# Fitting a nanobody to a charged patch on 7,8-dihydroneopterin aldolase

How does a binder grip a surface where opposite charges sit beside nonpolar groups? On this bacterial 7,8-dihydroneopterin aldolase, arginines and acidic residues mingle with alanines, prolines, a phenylalanine and exposed backbone. Burying nonpolar surface is favorable, but polar groups that lose their water need new partners.

Target sequence: MADKLLLEDVRFYGQHGLTKAEQTVGAWFSVDAELALDLGPAALSDDLGAAVDYGAVARRIVEIGTGQRVNLIERLAGLMADALLREFPAQEVRVRVRKLTPPLHGLVGTPAVELVRRRR

Starting nanobody: QVQLQESGGGLVQAGGSLRLSCAASGTTYKIFAMGWYRQAPGKERELVAGILNDGYTNYADSVKGRFTISRDNAKNTVYLQMNSLKPEDTAVYYCAVGNSGALSSGESYKYWGQGTQVTVSS

Predicted structure:
């Protein structure tokens, strides 16, 4: 059982998708992230150096979401989950990516994927 | 509070080598990320190399193949072996540690050393 750092509703605009409309018009994306971390040192000490900077986590999500274009939201979630697992001292990372207003004919609802990655 | 002590700087001829060390003390937790930055006069501080506790590394393009970062987790010490030094490597070198592995971002590092001067003469 591990403590968690949570980020909810981290937003960015991107042109991810296979269709011409998605690639030219784009959409807003919303990302939730959970990082399984030991929060004990920060909780006991109030030491900034003991804590994982949630601002850094959010910036990394946005950098990945805006610094490239991909076809699939699964790929986007994979890139984010892999980067967060590599770059923060988390034992497990859960990432959910939602495409909020996709410019897709006939689509109702918000497509989303959720990926989990664990440190081996 | 984490305290960082750099050592190993100095004056060296172009083509020479130096090895920087930085020992971290005062921590009650395992240090995740360690790195070296440098700042030349009139320039912004820039990443040289970073290393995670599992050995994953990142290097600036300008030093790849010449510099090697390593760490000793038991001693909380990070090293920078600098070979084939050039005059443009002249700078103050700073050790940094943090809990984020965004090794290319200075914001990932929460504690910084006071720096050690490296001067490469031609």
């Amino acid at each position: 059982m591990a403590d968690k750092l949570l980020l909810e509703d981290v937003r960015f605009y991107g042109q991810h998708g296979l269709t011409k409309a998605e690639q030219t018009v784009g959409a807003w994306f919303s990302v939730d992230a959970e990082l399984a971390l030991d929060l004990g040192p920060a909780a006991l000490s109030d030491d900034l150096g003991a804590a994982v900077d949630y601002g850094a986590v959010a910036r990394r999500i946005v950098e990945i979401g805006t610094g490239q274009r991909v076809n699939l939201i699964e790929r986007l979630a994979g890139l984010m989950a892999d980067a967060l697992l590599r770059e923060f001292p988390a034992q497990e990372v859960r990432v959910r990516v939602r495409k909020l207003t996709p410019p897709l004919h006939g689509l109702v609802g918000t497509p989303a994927v959720e990926l989990v990655r664990r440190r081996r | 509070q984490v305290q960082l002590q750099e050592s190993g700087g100095g004056l060296v001829q172009a083509g020479g080598s130096l090895r920087l060390s930085c020992a971290a003390s005062g921590t009650t937790y395992k240090i995740f990320a360690m790195g070296w930055y440098r700042q030349a006069p009139g320039k912004e501080r820039e990443l040289v190399a970073g290393i995670l506790n599992d050995g994953y590394t990142n290097y600036a393009d300008s030093v790849k193949g010449r510099f090697t970062i390593s760490r000793d987790n038991a001693k909380n010490t990070v090293y920078l072996q600098m070979n084939s030094l050039k005059p443009e490597d002249t700078a103050v070198y700073y050790c940094a540690v943090g809990n984020s592995g965004a090794l290319s971002s200075g914001e990932s590092y929460k504690y910084w050393g006071q720096g050690t001067q490296v001067t490469v003469s031609s």

All structures and outcomes here are computed rather than measured, and real binding may differ. Numbering is sequential along each chain. Mutations are always in the nanobody, whose binding loops are CDR1, CDR2 and CDR3. Each step is compared with the parent sequence, the best design so far, which is replaced only when a variant beats it.

## Step 1

Q: What does threonine in place of Ser100 do?

A: It brings a predicted loss. Ser100, in CDR3, rests against target Phe88, while the variant has no reliable placement. Threonine branches close to the backbone, which may be awkward here.

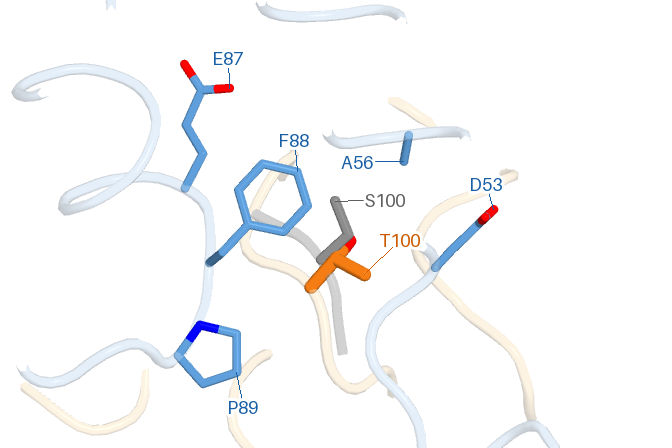
Threonine in place of Ser100 near target Phe88, with the old side chain gray, the new one orange and target residues blue. Each close-up shows one of several predicted models, with close polar atoms joined by dashes; some don't hold up in repeat predictions, and the text doesn't count them.

## Step 2

Q: What about leucine in place of Phe32, methionine in place of Gly101 and isoleucine in place of Lys110?

A: Predicted affinity is lower. In the parent, Phe32 lies against target Glu87, Phe88 and Pro89, Gly101 hydrogen-bonds backbone to backbone with target Glu87, and Lys110 forms a salt bridge with target Asp53. The variant's position is uncertain, and any of the three could be responsible.

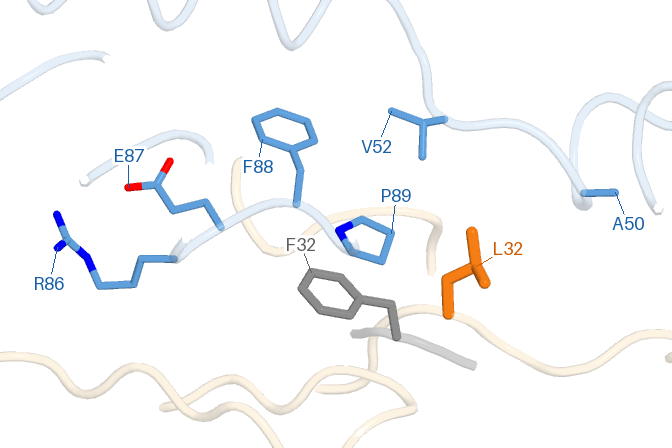
Leucine in place of Phe32 near target Glu87, Phe88 and Pro89.

## Step 3

Q: How do serine in place of Leu52, lysine in place of Ser100 and histidine in place of Gly101 fare?

A: They come out behind, without a dependable pose. Serine may give up Leu52's packing against target Arg86, and histidine may crowd the backbone contact at 101.

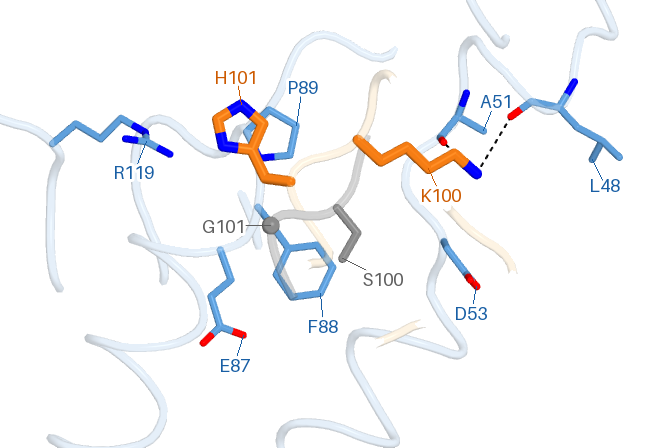
Lys100 and His101 with target Asp53, Glu87 and Phe88.

## Step 4

Q: What follows from valine in place of Thr28, tryptophan in place of Ser100, lysine in place of Ala102 and serine in place of Tyr111?

A: A predicted gain makes this the parent sequence. Trp100 keeps the contact with target Phe88 and reaches target Ala56, plausibly burying more nonpolar surface. Where Ala102 only grazed target Glu87, Lys102 lies against both it and target Arg60, despite the arginine's like charge.

Val28 brushes target Pro41, Asp47 and Ala50, where threonine had no lasting contact. Ser111 gives up tyrosine's hydrogen bond to target Asp47 and its packing on target Gly49. Asn99 and Lys110 gain hydrogen bonds to the target backbone at Ala51 and Leu48, respectively. No single mutation can take the credit.

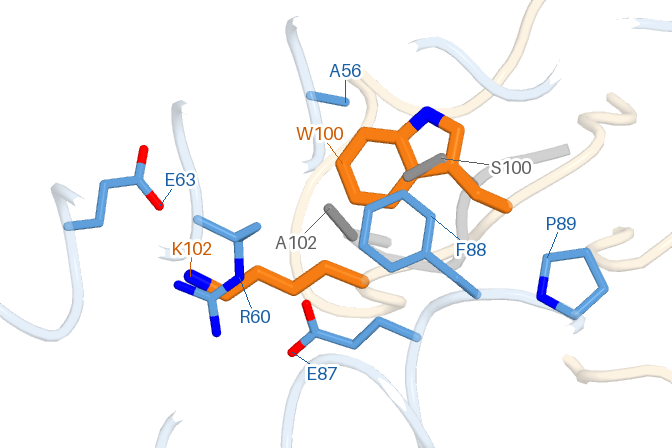
Trp100 and Lys102 with target Ala56, Arg60, Glu87 and Phe88.

## Step 5

Q: And arginine in place of Leu52, histidine in place of Asn99 and serine in place of Lys102?

A: The predicted loss is large, and the placement unclear. Asn99's amide hydrogen-bonds to the target backbone at Gly49 and Ala51, a geometry histidine may not match. Arg52 could also repel target Arg86.

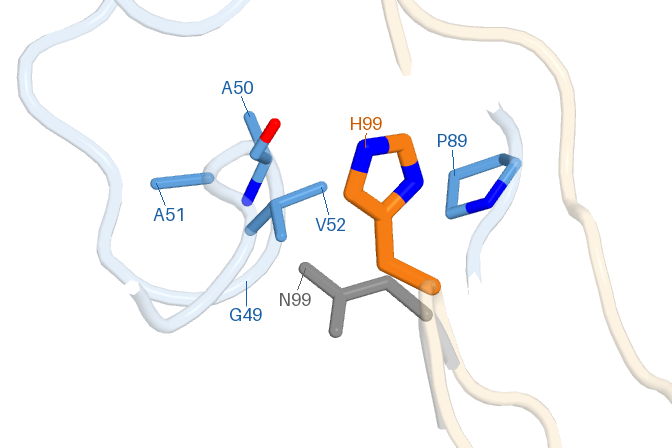
Histidine in place of Asn99 near target Gly49 and Ala51.

## Step 6

Q: What comes of serine in place of Tyr56, arginine in place of Trp100, lysine in place of Gly101 and proline in place of Lys110?

A: Predicted affinity is far lower. No trustworthy pose emerges, but the mutations remove the rings covering target Arg86 and Phe88. Proline also cannot donate Lys110's hydrogen bonds to the target backbone.

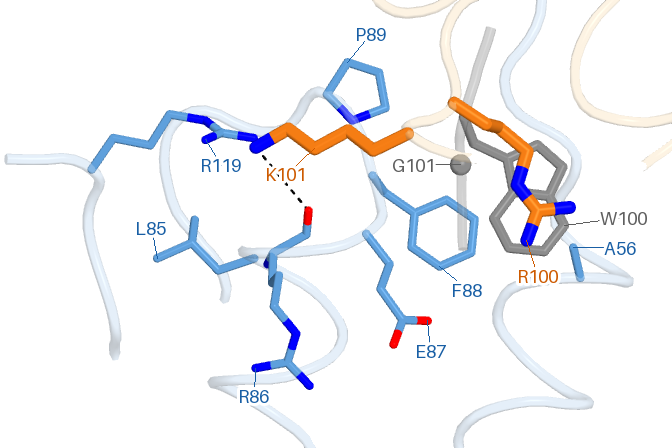
Arg100 and Lys101 with target Ala56, Glu87 and Phe88.

## Step 7

Q: How about tryptophan in place of Asn99, asparagine in place of Gly101 and arginine in place of Lys102?

A: This variant falls far behind in the prediction and cannot be placed reliably. All three side chains grow, possibly crowding the stretch of CDR3 that bonds to the target backbone.

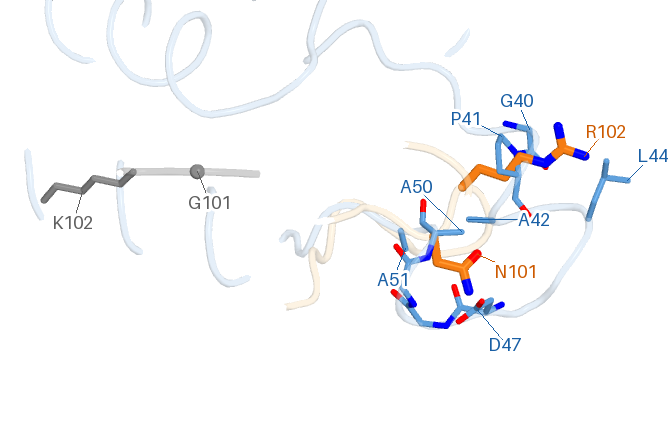
Arg102 and Asn101, superimposed, with target Pro41, Asp47 and Gly49.

## Step 8

Q: What happens with threonine in place of Val28, phenylalanine in place of Tyr29, leucine in place of Asn99 and alanine in place of Gly101?

A: These modest changes bring a large predicted loss and an uncertain pose. Leucine is about asparagine's size but lacks its amide, suggesting that hydrogen bonding matters at 99, though the other mutations may contribute.

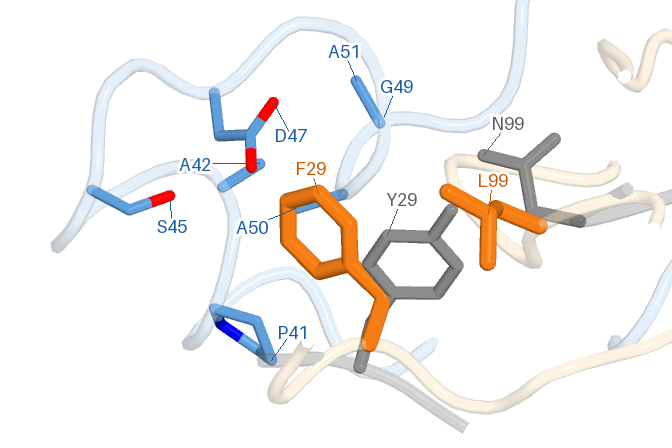
Leu99 and Phe29, superimposed, with target Gly49, Ala50 and Ala51.

## Step 9

Q: What of histidine in place of Tyr29, leucine in place of Phe32, lysine in place of Asp54 and arginine in place of Tyr56?

A: The variant is far inferior by the score, with no clear placement. Asp54's salt bridge to target Arg86 is no longer possible, and two new positive charges may repel that arginine. Packing by CDR1 probably suffers too.

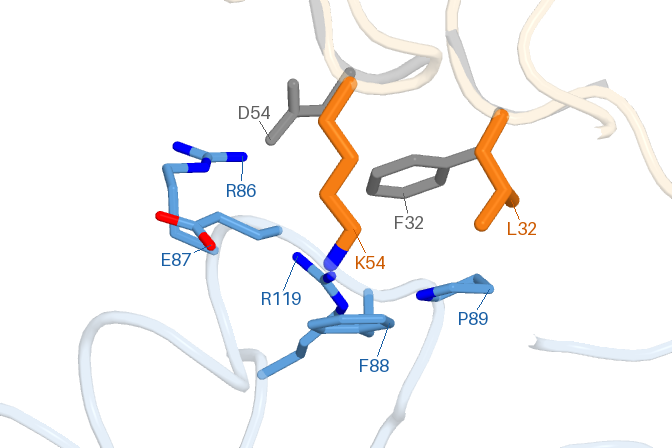
Leu32 and Lys54, superimposed, with target Arg86 and Phe88.

## Step 10

Q: Where do glutamine in place of Tyr29, glutamine in place of Asn99 and serine in place of Gly101 lead?

A: To much lower predicted affinity and a doubtful pose. Tyr29's ring, which covered target Gly49 and Ala50, is gone. Gln99 keeps an amide, but its extra carbon may misalign it.

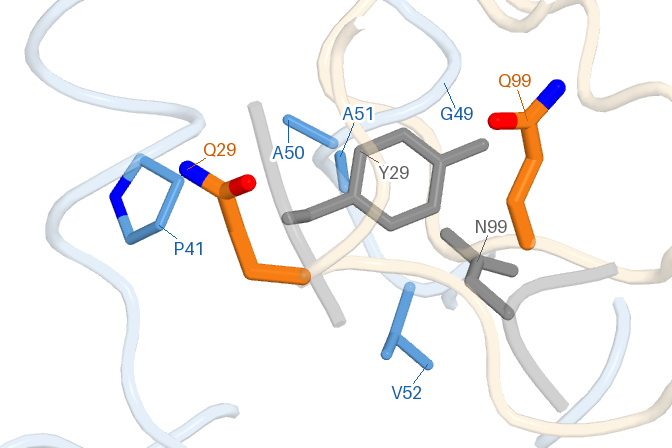
Gln99 and Gln29, superimposed, with target Gly49, Ala50 and Ala51.

## Step 11

Q: What does tryptophan in place of Phe32 do?

A: It comes out ahead in the prediction and joins the parent sequence. Trp32 keeps the packing against target Glu87, Phe88 and Pro89, reaches target Arg119 and hydrogen-bonds to the backbone of target Arg86. Tryptophan offers a broader ring and an NH donor that phenylalanine lacks, which likely explains the gain. Elsewhere, Val28 settles against target Ala50, while Asn99 loses its bond to target Gly49.

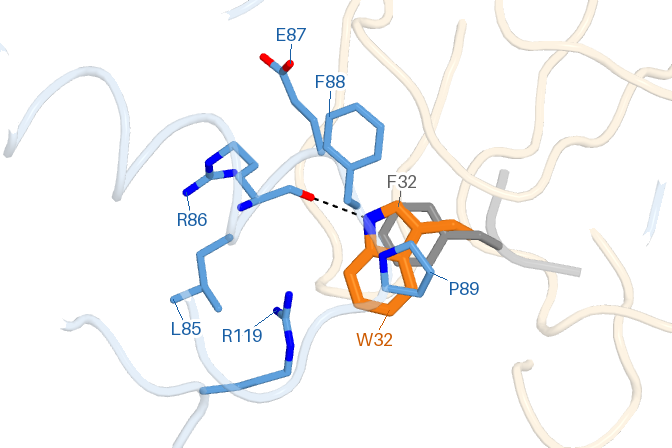
Tryptophan in place of Phe32 near target Arg86, Pro89 and Arg119.

## Step 12

Q: And isoleucine in place of Tyr56, lysine in place of Gly101 and aspartate in place of Lys102?

A: A large predicted loss follows, with the pose unresolved. In this parent, Lys102 forms a salt bridge with target Glu63 and touches target Glu87. Aspartate could repel both.

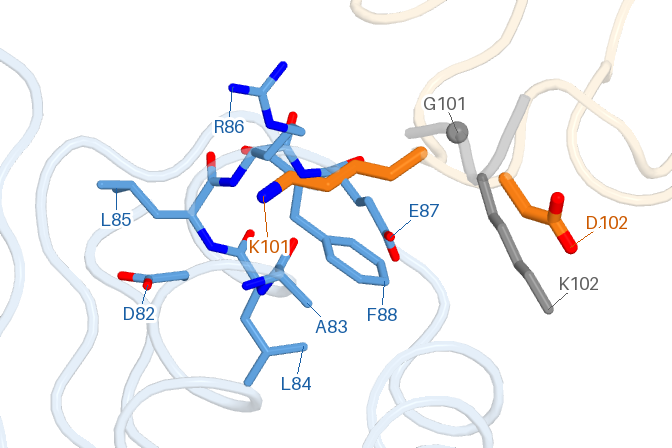
Lys101 and Asp102, superimposed, with target Arg86 and Glu87.

## Step 13

Q: How do isoleucine in place of Trp32, tyrosine in place of Lys102 and serine in place of Lys110 fare?

A: They are far inferior by the score, and the placement is unreliable. Lys110 only skims the target by now, so losing Trp32's ring and hydrogen bond, or Lys102's charge, seems the likelier cause.

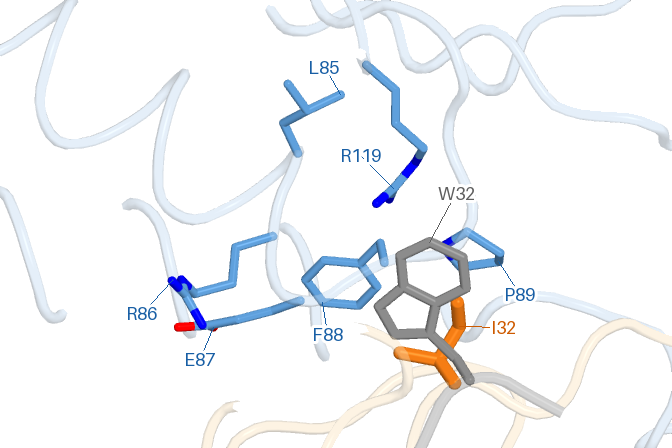
Isoleucine in place of Trp32 near target Arg86 and Pro89.

## Step 14

Q: What comes of arginine in place of Asn53, threonine in place of Asp54 and glycine in place of Ser108?

A: Predicted affinity is higher, and all three enter the parent sequence. Positions 53 and 108 make no lasting target contact before or after. Thr54 gives up the salt bridge to target Arg86 and merely grazes target Arg119. Trp32 gains a hydrogen bond to the backbone of target Glu87, while Lys102 loses its bridge to target Glu63. These contacts do not readily explain the gain.

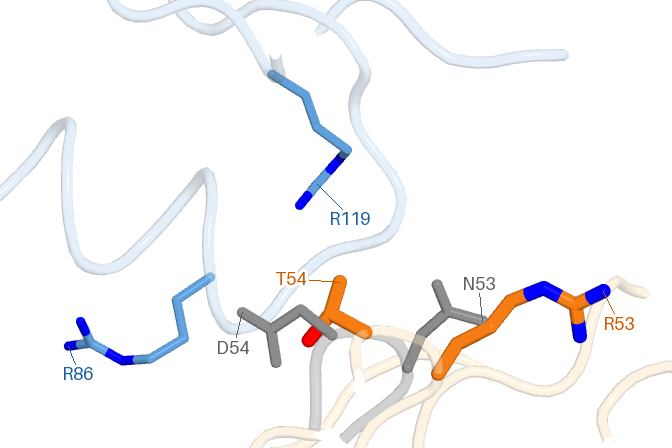
Thr54 and Arg53 with target Arg86 and Arg119.

## Step 15

Q: What about phenylalanine in place of Asn99, serine in place of Gly101, leucine in place of Lys102 and proline in place of Glu107?

A: The variant lands far behind in the prediction, with no settled pose. It lacks the groups behind Glu107's salt bridge to target Arg59 and Asn99's bond to target Ala51, which may leave CDR3 poorly anchored.

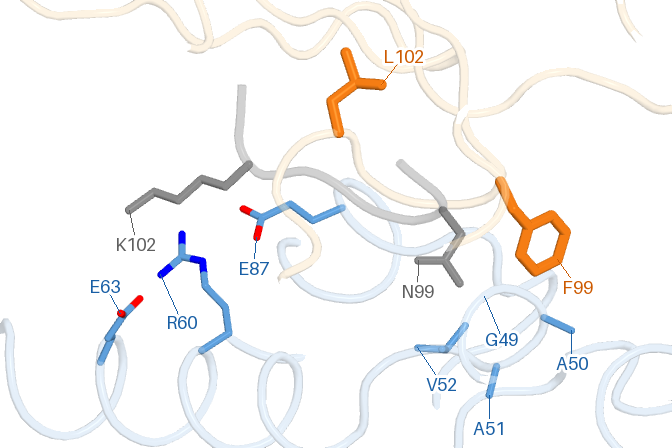
Phe99 and Leu102 with target Ala51, Arg60 and Glu87.

## Step 16

Q: What follows from threonine in place of Val28, leucine in place of Asn99 and serine in place of Trp100?

A: Predicted affinity is much lower, and the nanobody docks differently. Trp100 spanned target Ala56, Arg60, Glu87 and Phe88, whereas Ser100 just brushes target Asp38. Leu99 meets target Arg119, and Thr28 grazes target Arg86. Losing both ring and amide plausibly dislodges CDR3.

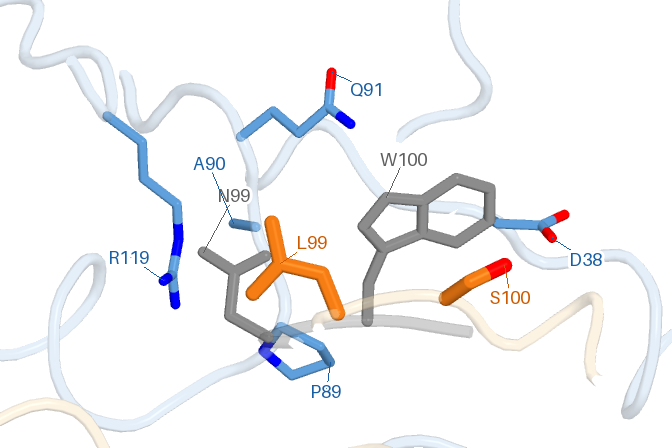
Ser100 and Leu99, with the parent superimposed, near target Asp38 and Arg119.

## Step 17

Q: How about leucine in place of Tyr29, phenylalanine in place of Leu52, tyrosine in place of Asn99 and tyrosine in place of Glu107?

A: The predicted loss is large, and the new contacts are uncertain. Tyrosine cannot replace Glu107's charge opposite target Arg59, and may be too bulky at 99.

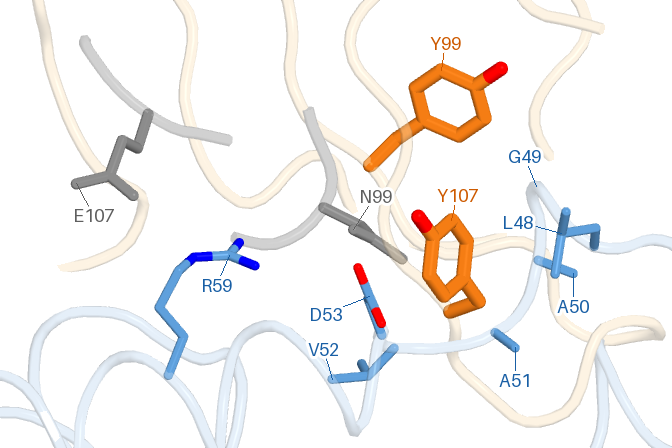
Tyr107 and Tyr99, superimposed, with target Ala51 and Arg59.

## Step 18

Q: What happens with glutamine in place of Val28, tryptophan in place of Tyr56 and leucine in place of Gly101?

A: The design is far inferior by the score and shifts its pose. Position 56 leaves target Arg86 for target Asp47, Gly49 and Ala50, hydrogen-bonding to the aspartate. Gln28 and Leu101 only skim target Arg86 and Pro41, respectively. The new contacts apparently cannot offset those lost, including Gly101's backbone bond.

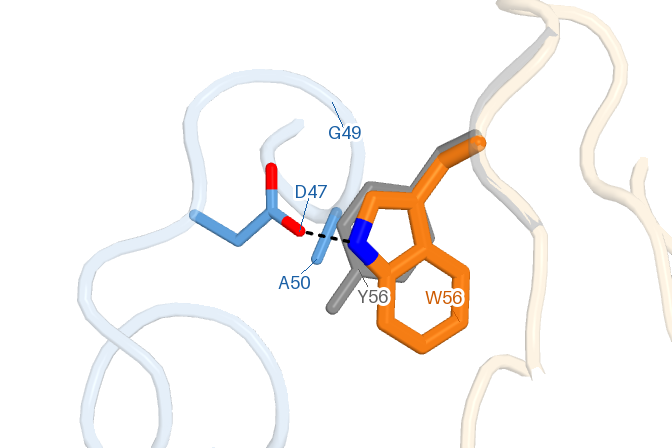
Trp56, with the parent superimposed, near target Asp47, Gly49 and Ala50.

## What this target wants

The best design carries the mutations of steps 4, 11 and 14. It is far ahead of the start in the prediction, with a confidently modelled interface.

Final sequence: QVQLQESGGGLVQAGGSLRLSCAASGTVYKIWAMGWYRQAPGKERELVAGILRTGYTNYADSVKGRFTISRDNAKNTVYLQMNSLKPEDTAVYYCAVGNWGKLSSGEGYKSWGQGTQVTVSS

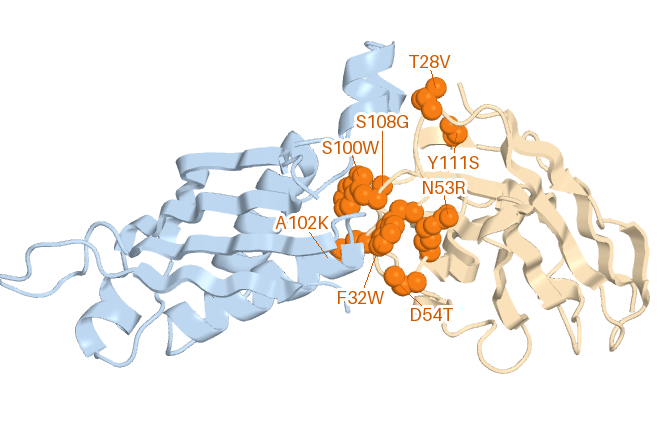
The final complex, with the target pale blue, the nanobody pale orange and side chains that differ from the start as orange spheres.

The predictions favor broad aromatic rings around target Glu87 and Phe88, supplied by Trp32 and Trp100. Trp32, which also bonds to the target backbone, is the only gain shown in isolation. Around them, Val28 and Tyr29 offer packing surface to target Ala50, as Leu52 and Tyr56 do to target Arg86.

In CDR3, the predictions favor a short amide at 99 and glycine at 101 for bonding to the target backbone, lysine at 102 beside target Glu87, and an acid at 107 opposite target Arg59. Asp54's salt bridge and Tyr111's contacts appear dispensable.

They disfavor shrinking the tryptophans, placing positive charge at 52, 54 or 56 near target Arg86, and replacing Asn99 or Gly101. Every such variant falls behind, although each also carries other mutations.